Interviewer: What is the target, and where does the binder sit? The sequences first.
Target: MDQVEIFKALSNKTRLQILNWLKDPDLNFPEQKQHANFDHGVCVGQIQVKAGLTQSTVSEYLSTLQRAGLVKSTRVGQWTYYQRNEEAFDALSKIIQTDI
Starting binder: QLSKKSRKVRDAAAILISLLESGKLDADIQVKIIDGFGEGYLKAKKNKKDKKGRKKYKKAFRKALKIALKSKSPEVRKAAKRAKARQ

Here is the predicted structure of the unmutated complex.
Amino acid sequence: MDQVEIFKALSNKTRLQILNWLKDPDLNFPEQKQHANFDHGVCVGQIQVKAGLTQSTVSEYLSTLQRAGLVKSTRVGQWTYYQRNEEAFDALSKIIQTDI
Amino acid sequence: QLSKKSRKVRDAAAILISLLESGKLDADIQVKIIDGFGEGYLKAKKNKKDKKGRKKYKKAFRKALKIALKSKSPEVRKAAKRAKARQ
């Protein structure tokens, strides 16, 4: 886990909002046509629509979150899905708790 | 080397305090943040050879605690009270 990447990723309000939406996908996103549940997370297209971002911007934001370890991606066929990485947030709190 | 380690913890603390101030992340993350500051200060108090570190953790915890006690989230406020009581 790279602390510099984490700080960069968490310094943007829209990326924080994406993280919140991914915590509870059933509450934030409509049913996915290609995969009715959110076992693999939320497809990029749904995140793009809800955020109101261009395709290139949402891809850059998700790449930034993934590089920081804050989300995980799963590719099924042509579709890429993102889930929030809960272990990363546990690790983040540990940075403060443990001597470094 | 100690200065480099202290700077790394300071940077993390500043970002986490900013997240608490914004209230933009869900309550579960905010609870983890305040609990982390509480545990960090408890651990720092046990390190008698690092006076400077203890002062930094105390200051960071007190700042985080002030924010979390005023949170709109009852869950975050409860976590702040627990973290305070454990000191």

Designer: It is an HTH arsR-type domain-containing protein, from a family best known for DNA-binding transcriptional regulators. The 87-residue minibinder covers a mostly helical face: Val4, Phe7, Leu10 and Leu16 near the target's start, then Phe89, Ile96 and the tail at Ile100. Charged residues, Lys13, Lys23, Arg84 and Asp90, surround these greasy ones. Both the structures and the binding outcomes are computed, from a structure prediction model's scoring of the interface; nothing is measured.

Interviewer: Step one puts asparagine in place of Lys8, tyrosine in place of Asp11 and asparagine in place of Asp26. In the binder's first helix, Lys8 only grazes target Gln3 and Asp11 has no steady contact; Asp26, in the loop, forms a salt bridge with target Arg84. True or false: relative to the parent, these edits would favor binding?

Designer: False; they are predicted to disfavor it, and the parent stays. The model finds no trustworthy placement for the variant. Asparagine has no charge to offer Arg84, which may contribute, but the three edits can't be separated.

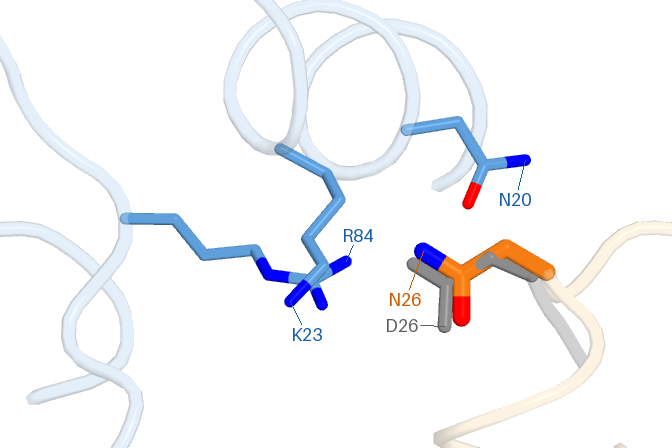
Asparagine in place of the binder's Asp26, laid onto the earlier design's pose, with the old side chain gray, the new one orange and target Asn20, Lys23 and Arg84 blue. Dashes in these pictures mark polar contacts in a single prediction; a bond that most other predictions lack is treated as absent in the text.

Interviewer: Step two has tryptophan in place of Leu19 and asparagine in place of Lys32. Leu19, on helix 1, packs against target Leu10 and Leu16; Lys32, on helix 2, lies on Phe89 and pairs with Asp90. Is predicted binding higher or lower?

Designer: Much lower, so the parent is kept. Again the pose is unreliable. Neutral asparagine cannot keep lysine's charge pairing with Asp90, a plausible part of the loss, though tryptophan's bulk may matter too.

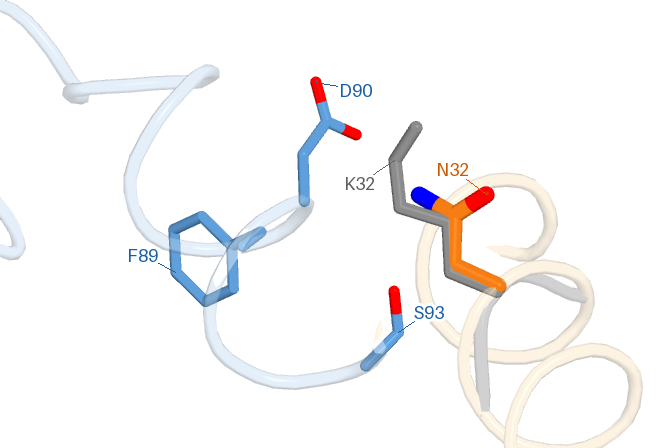
Asparagine in place of the binder's Lys32, laid onto the earlier design's pose, near target Phe89, Asp90 and Ser93.

Interviewer: Step three places methionine in place of Ile29 and tyrosine in place of Lys43, both on helix 2. Ile29 packs on target Phe89, Lys43 on Gln97. Is this variant worth pursuing for binding?

Designer: No, it is predicted to bind far worse, and the parent stands. No dependable pose emerges, so the contacts don't explain why; methionine is still hydrophobic, after all.

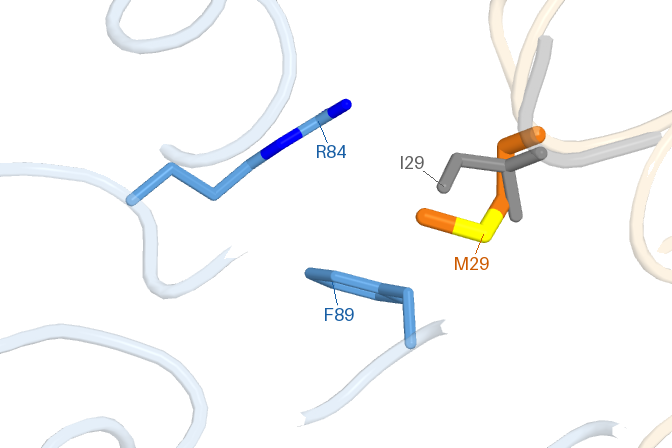
Methionine in place of the binder's Ile29, laid onto the earlier design's pose, near target Arg84 and Phe89.

Interviewer: Step four combines alanine in place of Val9, threonine in place of Leu19, leucine in place of Lys24 and arginine in place of Lys56. Val9 packs on target Ile100 and Leu19 on Leu10 and Leu16. Lys24, in the loop, uses its backbone to hydrogen-bond Asn20; Lys56, on helix 3, has no steady contact. If adopted, would these be worth keeping?

Designer: Yes, predicted binding improves greatly, and all four carry forward into a new parent. Ala9 still meets Ile100, and Thr19 keeps Leu16. Leu24 now packs on Lys13 and Leu16, while Arg56's side chain hydrogen-bonds to the backbone of Ile100. Swapping a positive charge near Lys13 for a greasy side chain probably helps, but the credit is shared.

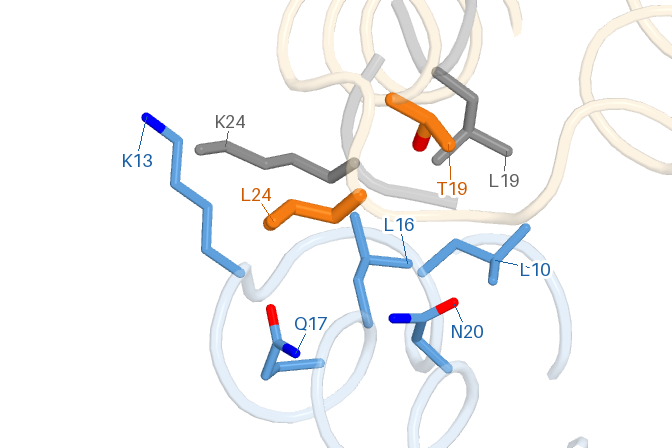
Leucine in place of the binder's Lys24 and threonine in place of its Leu19, with target Leu10, Lys13, Leu16, Gln17 and Asn20.

Interviewer: Step five tries methionine in place of Ala9, glutamine in place of Leu16, aspartate in place of Leu24 and lysine in place of Arg56. In the parent, Leu16 packs on target Phe7 and Ile96; the other three make the contacts you just gave. True or false: this favors binding?

Designer: False; it is predicted to disfavor binding strongly, and the parent remains. Met9 shifts to Gln97. Gln16 gains hydrogen bonds to Gln3 and the backbone of Gln97 but loses Ile96, and Asp24 merely brushes Leu16 and Asn20. Lys56 keeps its bond to Ile100. Polar groups at 16 and 24, where greasy ones packed, are the likely weakness.

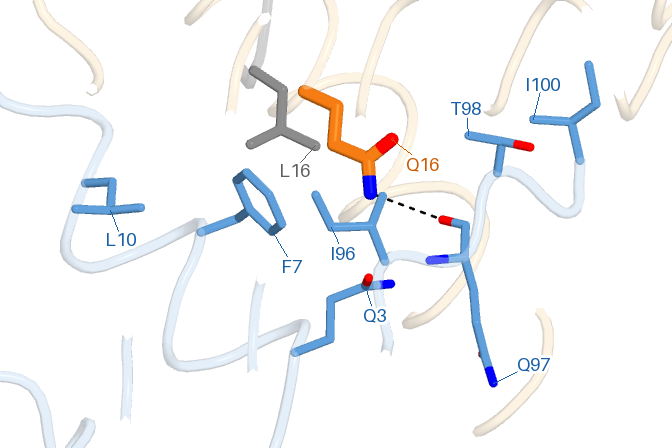
Glutamine in place of the binder's Leu16, with target Gln3, Phe7, Leu10, Ile96, Gln97, Thr98 and Ile100.

Interviewer: Step six sets leucine in place of Lys32 and serine in place of Tyr57. Lys32 packs on target Phe89. Tyr57, on helix 3, hydrogen-bonds to the backbone of Ile96, Gln97 and Ile100 and packs on the last two. Higher or lower?

Designer: Far lower, by prediction; the parent is unchanged. Leu32 covers Phe89 and Ser93, but Ser57 scarcely reaches Ile100, and Ala9 and Arg56 lose their contacts there too. Serine is probably too small to replace tyrosine's reach.

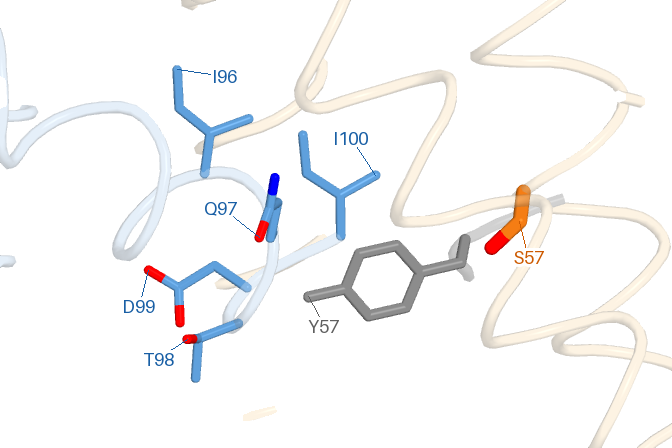
Serine in place of the binder's Tyr57, with target Ile96, Gln97, Thr98, Asp99 and Ile100.

Interviewer: Step seven puts glutamate in place of Ser6, leucine in place of Arg54 and lysine in place of Glu75, on helices 1, 3 and 4. None of the old residues steadily touches the target. Is it worth pursuing?

Designer: Yes, it is predicted to bind better, and all three edits join the parent. Yet the new residues don't touch the target either. Arg56 gains packing on Ile100 while Phe37 loses it, so the contacts don't account for the gain.

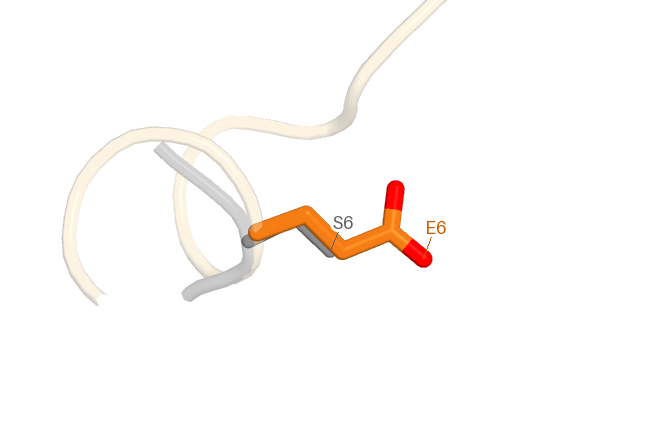
Glutamate in place of the binder's Ser6, with no target residue close enough to be drawn.

Interviewer: Step eight has glutamate in place of Ala9, serine in place of Asp28, serine in place of Gly40 and phenylalanine in place of Tyr57. Ala9 packs on target Ile100, Asp28 pairs with Lys23, Gly40 skims Gln97, and Tyr57 holds the tail as before. Would these be worth keeping?

Designer: No, predicted binding declines sharply, and the parent stays. Glu9 and Ser28 have no steady contact. Ser40 gains a hydrogen bond to the backbone of Thr98 and packs on Ile100. Phe57 still packs on Ile100, but without a hydroxyl it loses every hydrogen bond to the tail, a likely contributor among four edits.

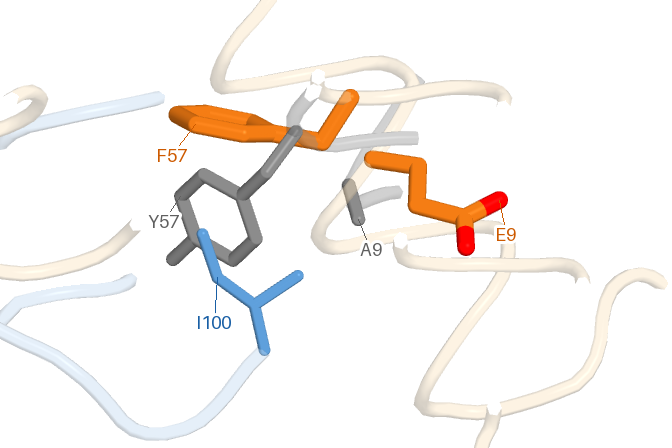
Phenylalanine in place of the binder's Tyr57 and glutamate in place of its Ala9, with the old binder laid onto the new pose near target Ile100.

Interviewer: Step nine uses phenylalanine in place of Ile15, valine in place of Leu25, asparagine in place of Asp35 and arginine in place of Lys43. Ile15 packs on target Phe7, Leu10 and Ser11, and Leu25 on Leu16 and Leu19. Asp35 skirts Ser93; Lys43 hydrogen-bonds to Gln97. True or false: binding is favored?

Designer: False; the prediction is weaker binding, and the parent holds. Phe15 reaches Val4 and Lys8 but leaves Leu10, and Val25 gives up Leu19. Asn35 changes little, and Arg43 still engages Gln97. Valine's smaller size may cost some packing, but the contacts give no clear verdict.

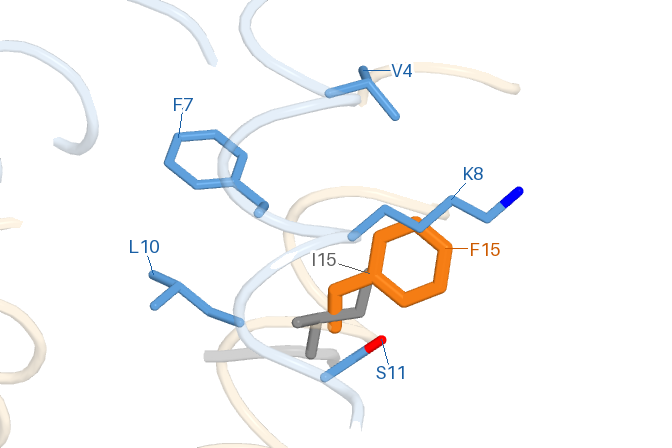
Phenylalanine in place of the binder's Ile15, with target Val4, Phe7, Lys8, Leu10 and Ser11.

Interviewer: Step ten brings tyrosine in place of Thr19, aspartate in place of Leu24, proline in place of Ile29 and glutamate in place of Lys52. Thr19 packs on target Leu16, Leu24 on Lys13, Leu16 and Gln17, and Ile29 on Phe89; Lys52 touches nothing steadily. Higher or lower?

Designer: Far lower in the prediction, and the parent survives. The model commits to no pose. Proline tends to break helices, so placing it in helix 2 is a likely problem, though not an isolated one.

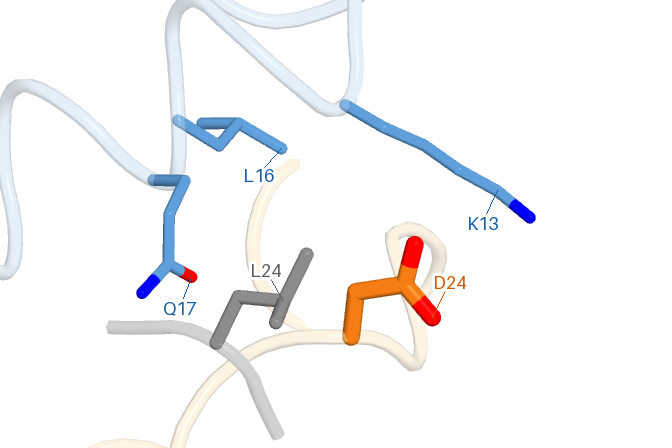
Aspartate in place of the binder's Leu24, with target Lys13, Leu16 and Gln17.

Interviewer: Step eleven places glutamate in place of Ala12, histidine in place of Lys32 and tyrosine in place of Ile33. Ala12 packs on target Phe7 and Ile33 on Ile96; Lys32 packs on Phe89 and pairs with Asp90. Worth pursuing?

Designer: No, it is predicted to bind far worse, so the parent stays. The placement can't be trusted. A charged glutamate facing greasy Phe7 is a plausible fault, but any of the three could contribute.

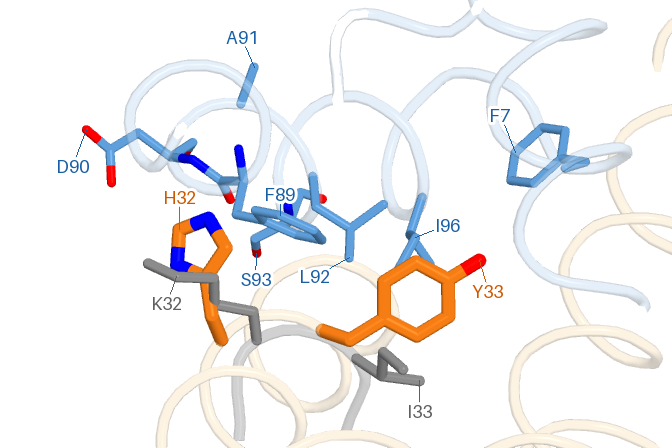
Histidine in place of the binder's Lys32 and tyrosine in place of its Ile33, laid onto the earlier design's pose, near target Phe7, Phe89, Asp90, Ala91, Leu92, Ser93 and Ile96.

Interviewer: Step twelve combines phenylalanine in place of Ala13, arginine in place of Leu24, arginine in place of Lys32 and tyrosine in place of Asp35. Ala13 grazes target Ile100 and Asp35 grazes Ser93; Leu24 and Lys32 keep the contacts already described. Worth keeping?

Designer: No, predicted binding drops steeply, and the parent remains. Phe13 only brushes Ile96, and Tyr35 adds nothing steady. Arg32 preserves the Asp90 pairing and the Phe89 packing. Arg24 still packs on Lys13 and Leu16, but it sets positive charge beside positive Lys13, probably unfavorable.

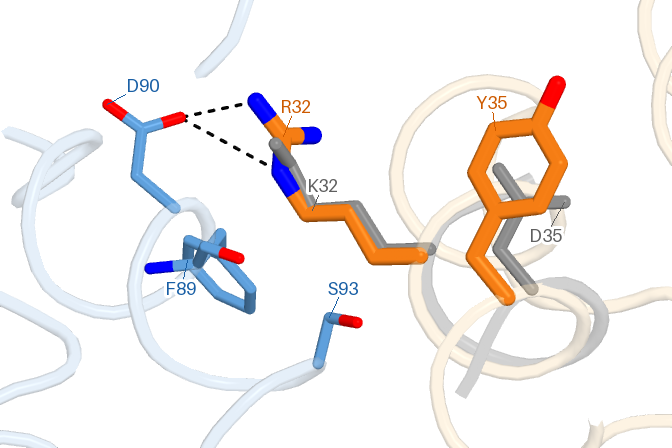
Arginine in place of the binder's Lys32 and tyrosine in place of its Asp35, with target Phe89, Asp90 and Ser93.

Interviewer: Step thirteen has isoleucine in place of Phe37 and lysine in place of Pro74. Phe37, on helix 2, packs on target Ile96; Pro74, on helix 4, has no steady contact. True or false: this favors binding?

Designer: True, according to the prediction, and both edits enter the parent. Ile37 still packs on Ile96, and Lys74 touches nothing. Ala13 now packs on Ile100, and Tyr57 adds hydrogen bonds to the backbone of Thr98 and Asp99. The smaller Ile37 may let the tail settle closer, though Lys74's share is unknown.

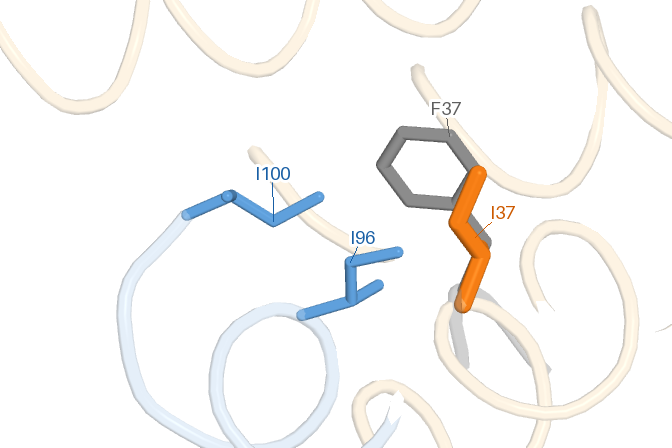
Isoleucine in place of the binder's Phe37, with target Ile96 and Ile100.

Interviewer: Step fourteen tries leucine in place of Ile15 and phenylalanine in place of Leu25. Ile15 packs on target Phe7, Leu10 and Ser11; Leu25 on Leu16 and Leu19. Higher or lower?

Designer: Far lower, as predicted, leaving the parent in place. Leu15 loses only Ser11. Phe25 turns to Phe89, Leu92 and Ile96, while Ala13 loses Ile100 and Leu24 loses Gln17. The larger ring probably disturbs the loop's packing.

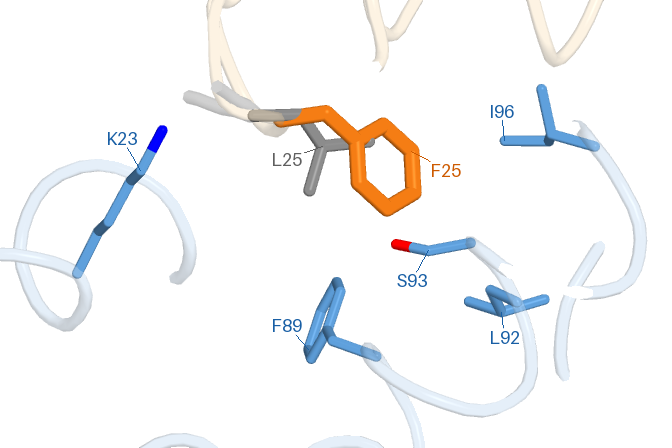
Phenylalanine in place of the binder's Leu25, with the old binder laid onto the new pose near target Lys23, Phe89, Leu92, Ser93 and Ile96.

Interviewer: Step fifteen puts phenylalanine in place of Ala12, phenylalanine in place of Thr19, threonine in place of Leu25 and glutamine in place of Asp28. Ala12 packs on target Phe7, Thr19 on Leu16, Leu25 on Leu16 and Leu19; Asp28 pairs with Lys23. Worth pursuing?

Designer: No, the prediction is far worse binding, and the parent stays. No pose is reliable. Phenylalanine is much bulkier than alanine, so crowding at position 12 is one plausible cause.

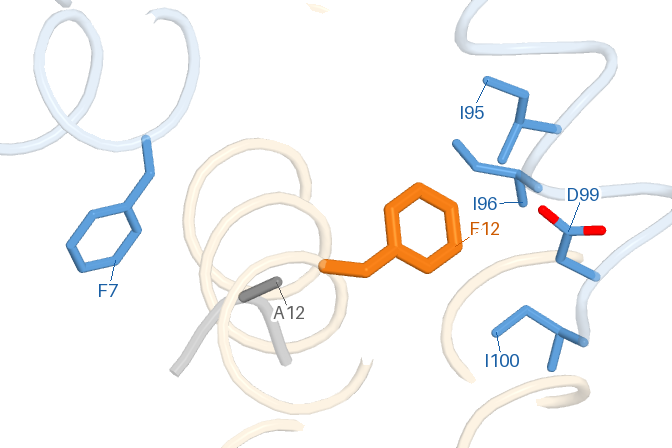
Phenylalanine in place of the binder's Ala12, with target Phe7, Ile95, Ile96, Asp99 and Ile100.

Interviewer: Step sixteen uses leucine in place of Ile33 and methionine in place of Lys43. Ile33 packs on target Ile96, and Lys43 hydrogen-bonds to Gln97. Worth keeping?

Designer: Not especially; predicted binding barely changes, so the parent is retained. Leu33 packs on Leu92 instead, and Met43 just skims Gln97 and Thr98. Leucine is similarly greasy, which may be why little is lost.

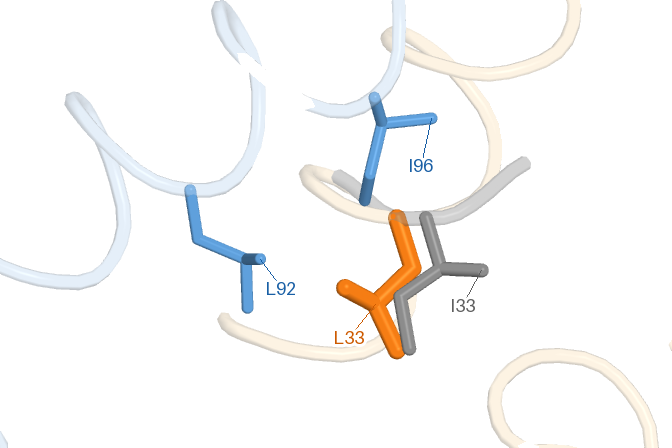
Leucine in place of the binder's Ile33, with target Leu92 and Ile96.

Interviewer: Step seventeen sets arginine in place of Lys8, glycine in place of Leu24 and phenylalanine in place of Ile37. Lys8 grazes target Val4, Leu24 packs on Lys13, Leu16 and Gln17, and Ile37 packs on Ile96. True or false: binding is favored?

Designer: False; it is predicted to be disfavored, and the parent is unchanged. Arg8 still just grazes Val4. Gly24 has only a backbone hydrogen bond to Asn20, and Phe37 reaches Ile96 and Ile100 while Ala13 and Leu16 lose Ile100. Glycine has no side chain to pack with, a likely part of the loss.

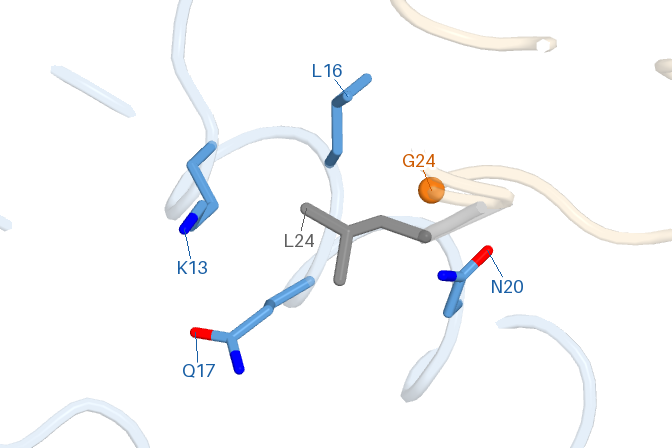
Glycine in place of the binder's Leu24, with target Lys13, Leu16, Gln17 and Asn20.

Interviewer: Which design ends up best?

Designer: The parent from step thirteen, predicted to bind far better than the start. It carries the edits of steps four, seven and thirteen.
Best design: QLSKKERKARDAAAILISTLESGLLDADIQVKIIDGIGEGYLKAKKNKKDKKGLKRYKKAFRKALKIALKSKSKKVRKAAKRAKARQ

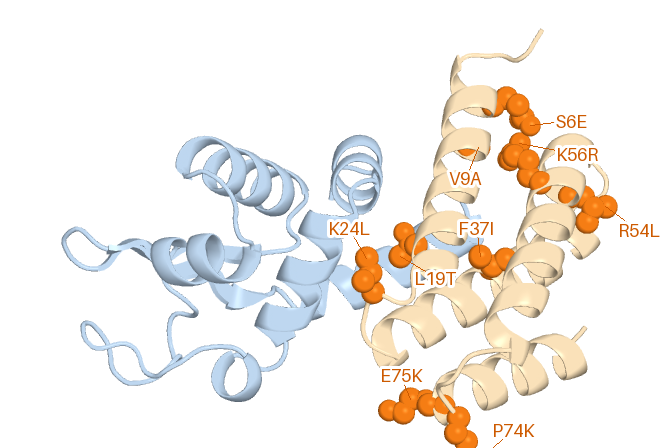
The whole final complex, with the target pale blue, the binder pale orange and the side chains that differ from the start as orange spheres.

Interviewer: So what does this target want from a binder?

Designer: The predictions favor a greasy core with charges placed around it. On helix 1, they favor small alanines at 9, 12 and 13 against Phe7 and Ile100, and hydrophobic Ile15 and Leu16 beside them. Position 19 does best with modest threonine; every aromatic tried there came in a losing set. In the loop, leucine at 24 looks strongest: lysine, aspartate, arginine and glycine all belong to weaker designs. Leu25 also seems worth keeping.

On helix 2, Ile29 and a greasy residue at 33 suit Phe89 and Ile96, and isoleucine at 37 looks better than phenylalanine. Asp26 and Asp28 answer the target's Arg84 and Lys23, and Lys32 answers Asp90. Position 43 seems tolerant, at least of methionine. On helix 3, Tyr57 needs both its ring and its hydroxyl to hold the tail, with Arg56 assisting.

What to avoid is polar or charged groups facing the greasy patch, positive charge beside Lys13, and bulk where alanine fits. Most edits came in groups, so these are leanings, not proofs. The gain in step seven, away from the interface, is a reminder that contacts don't explain everything.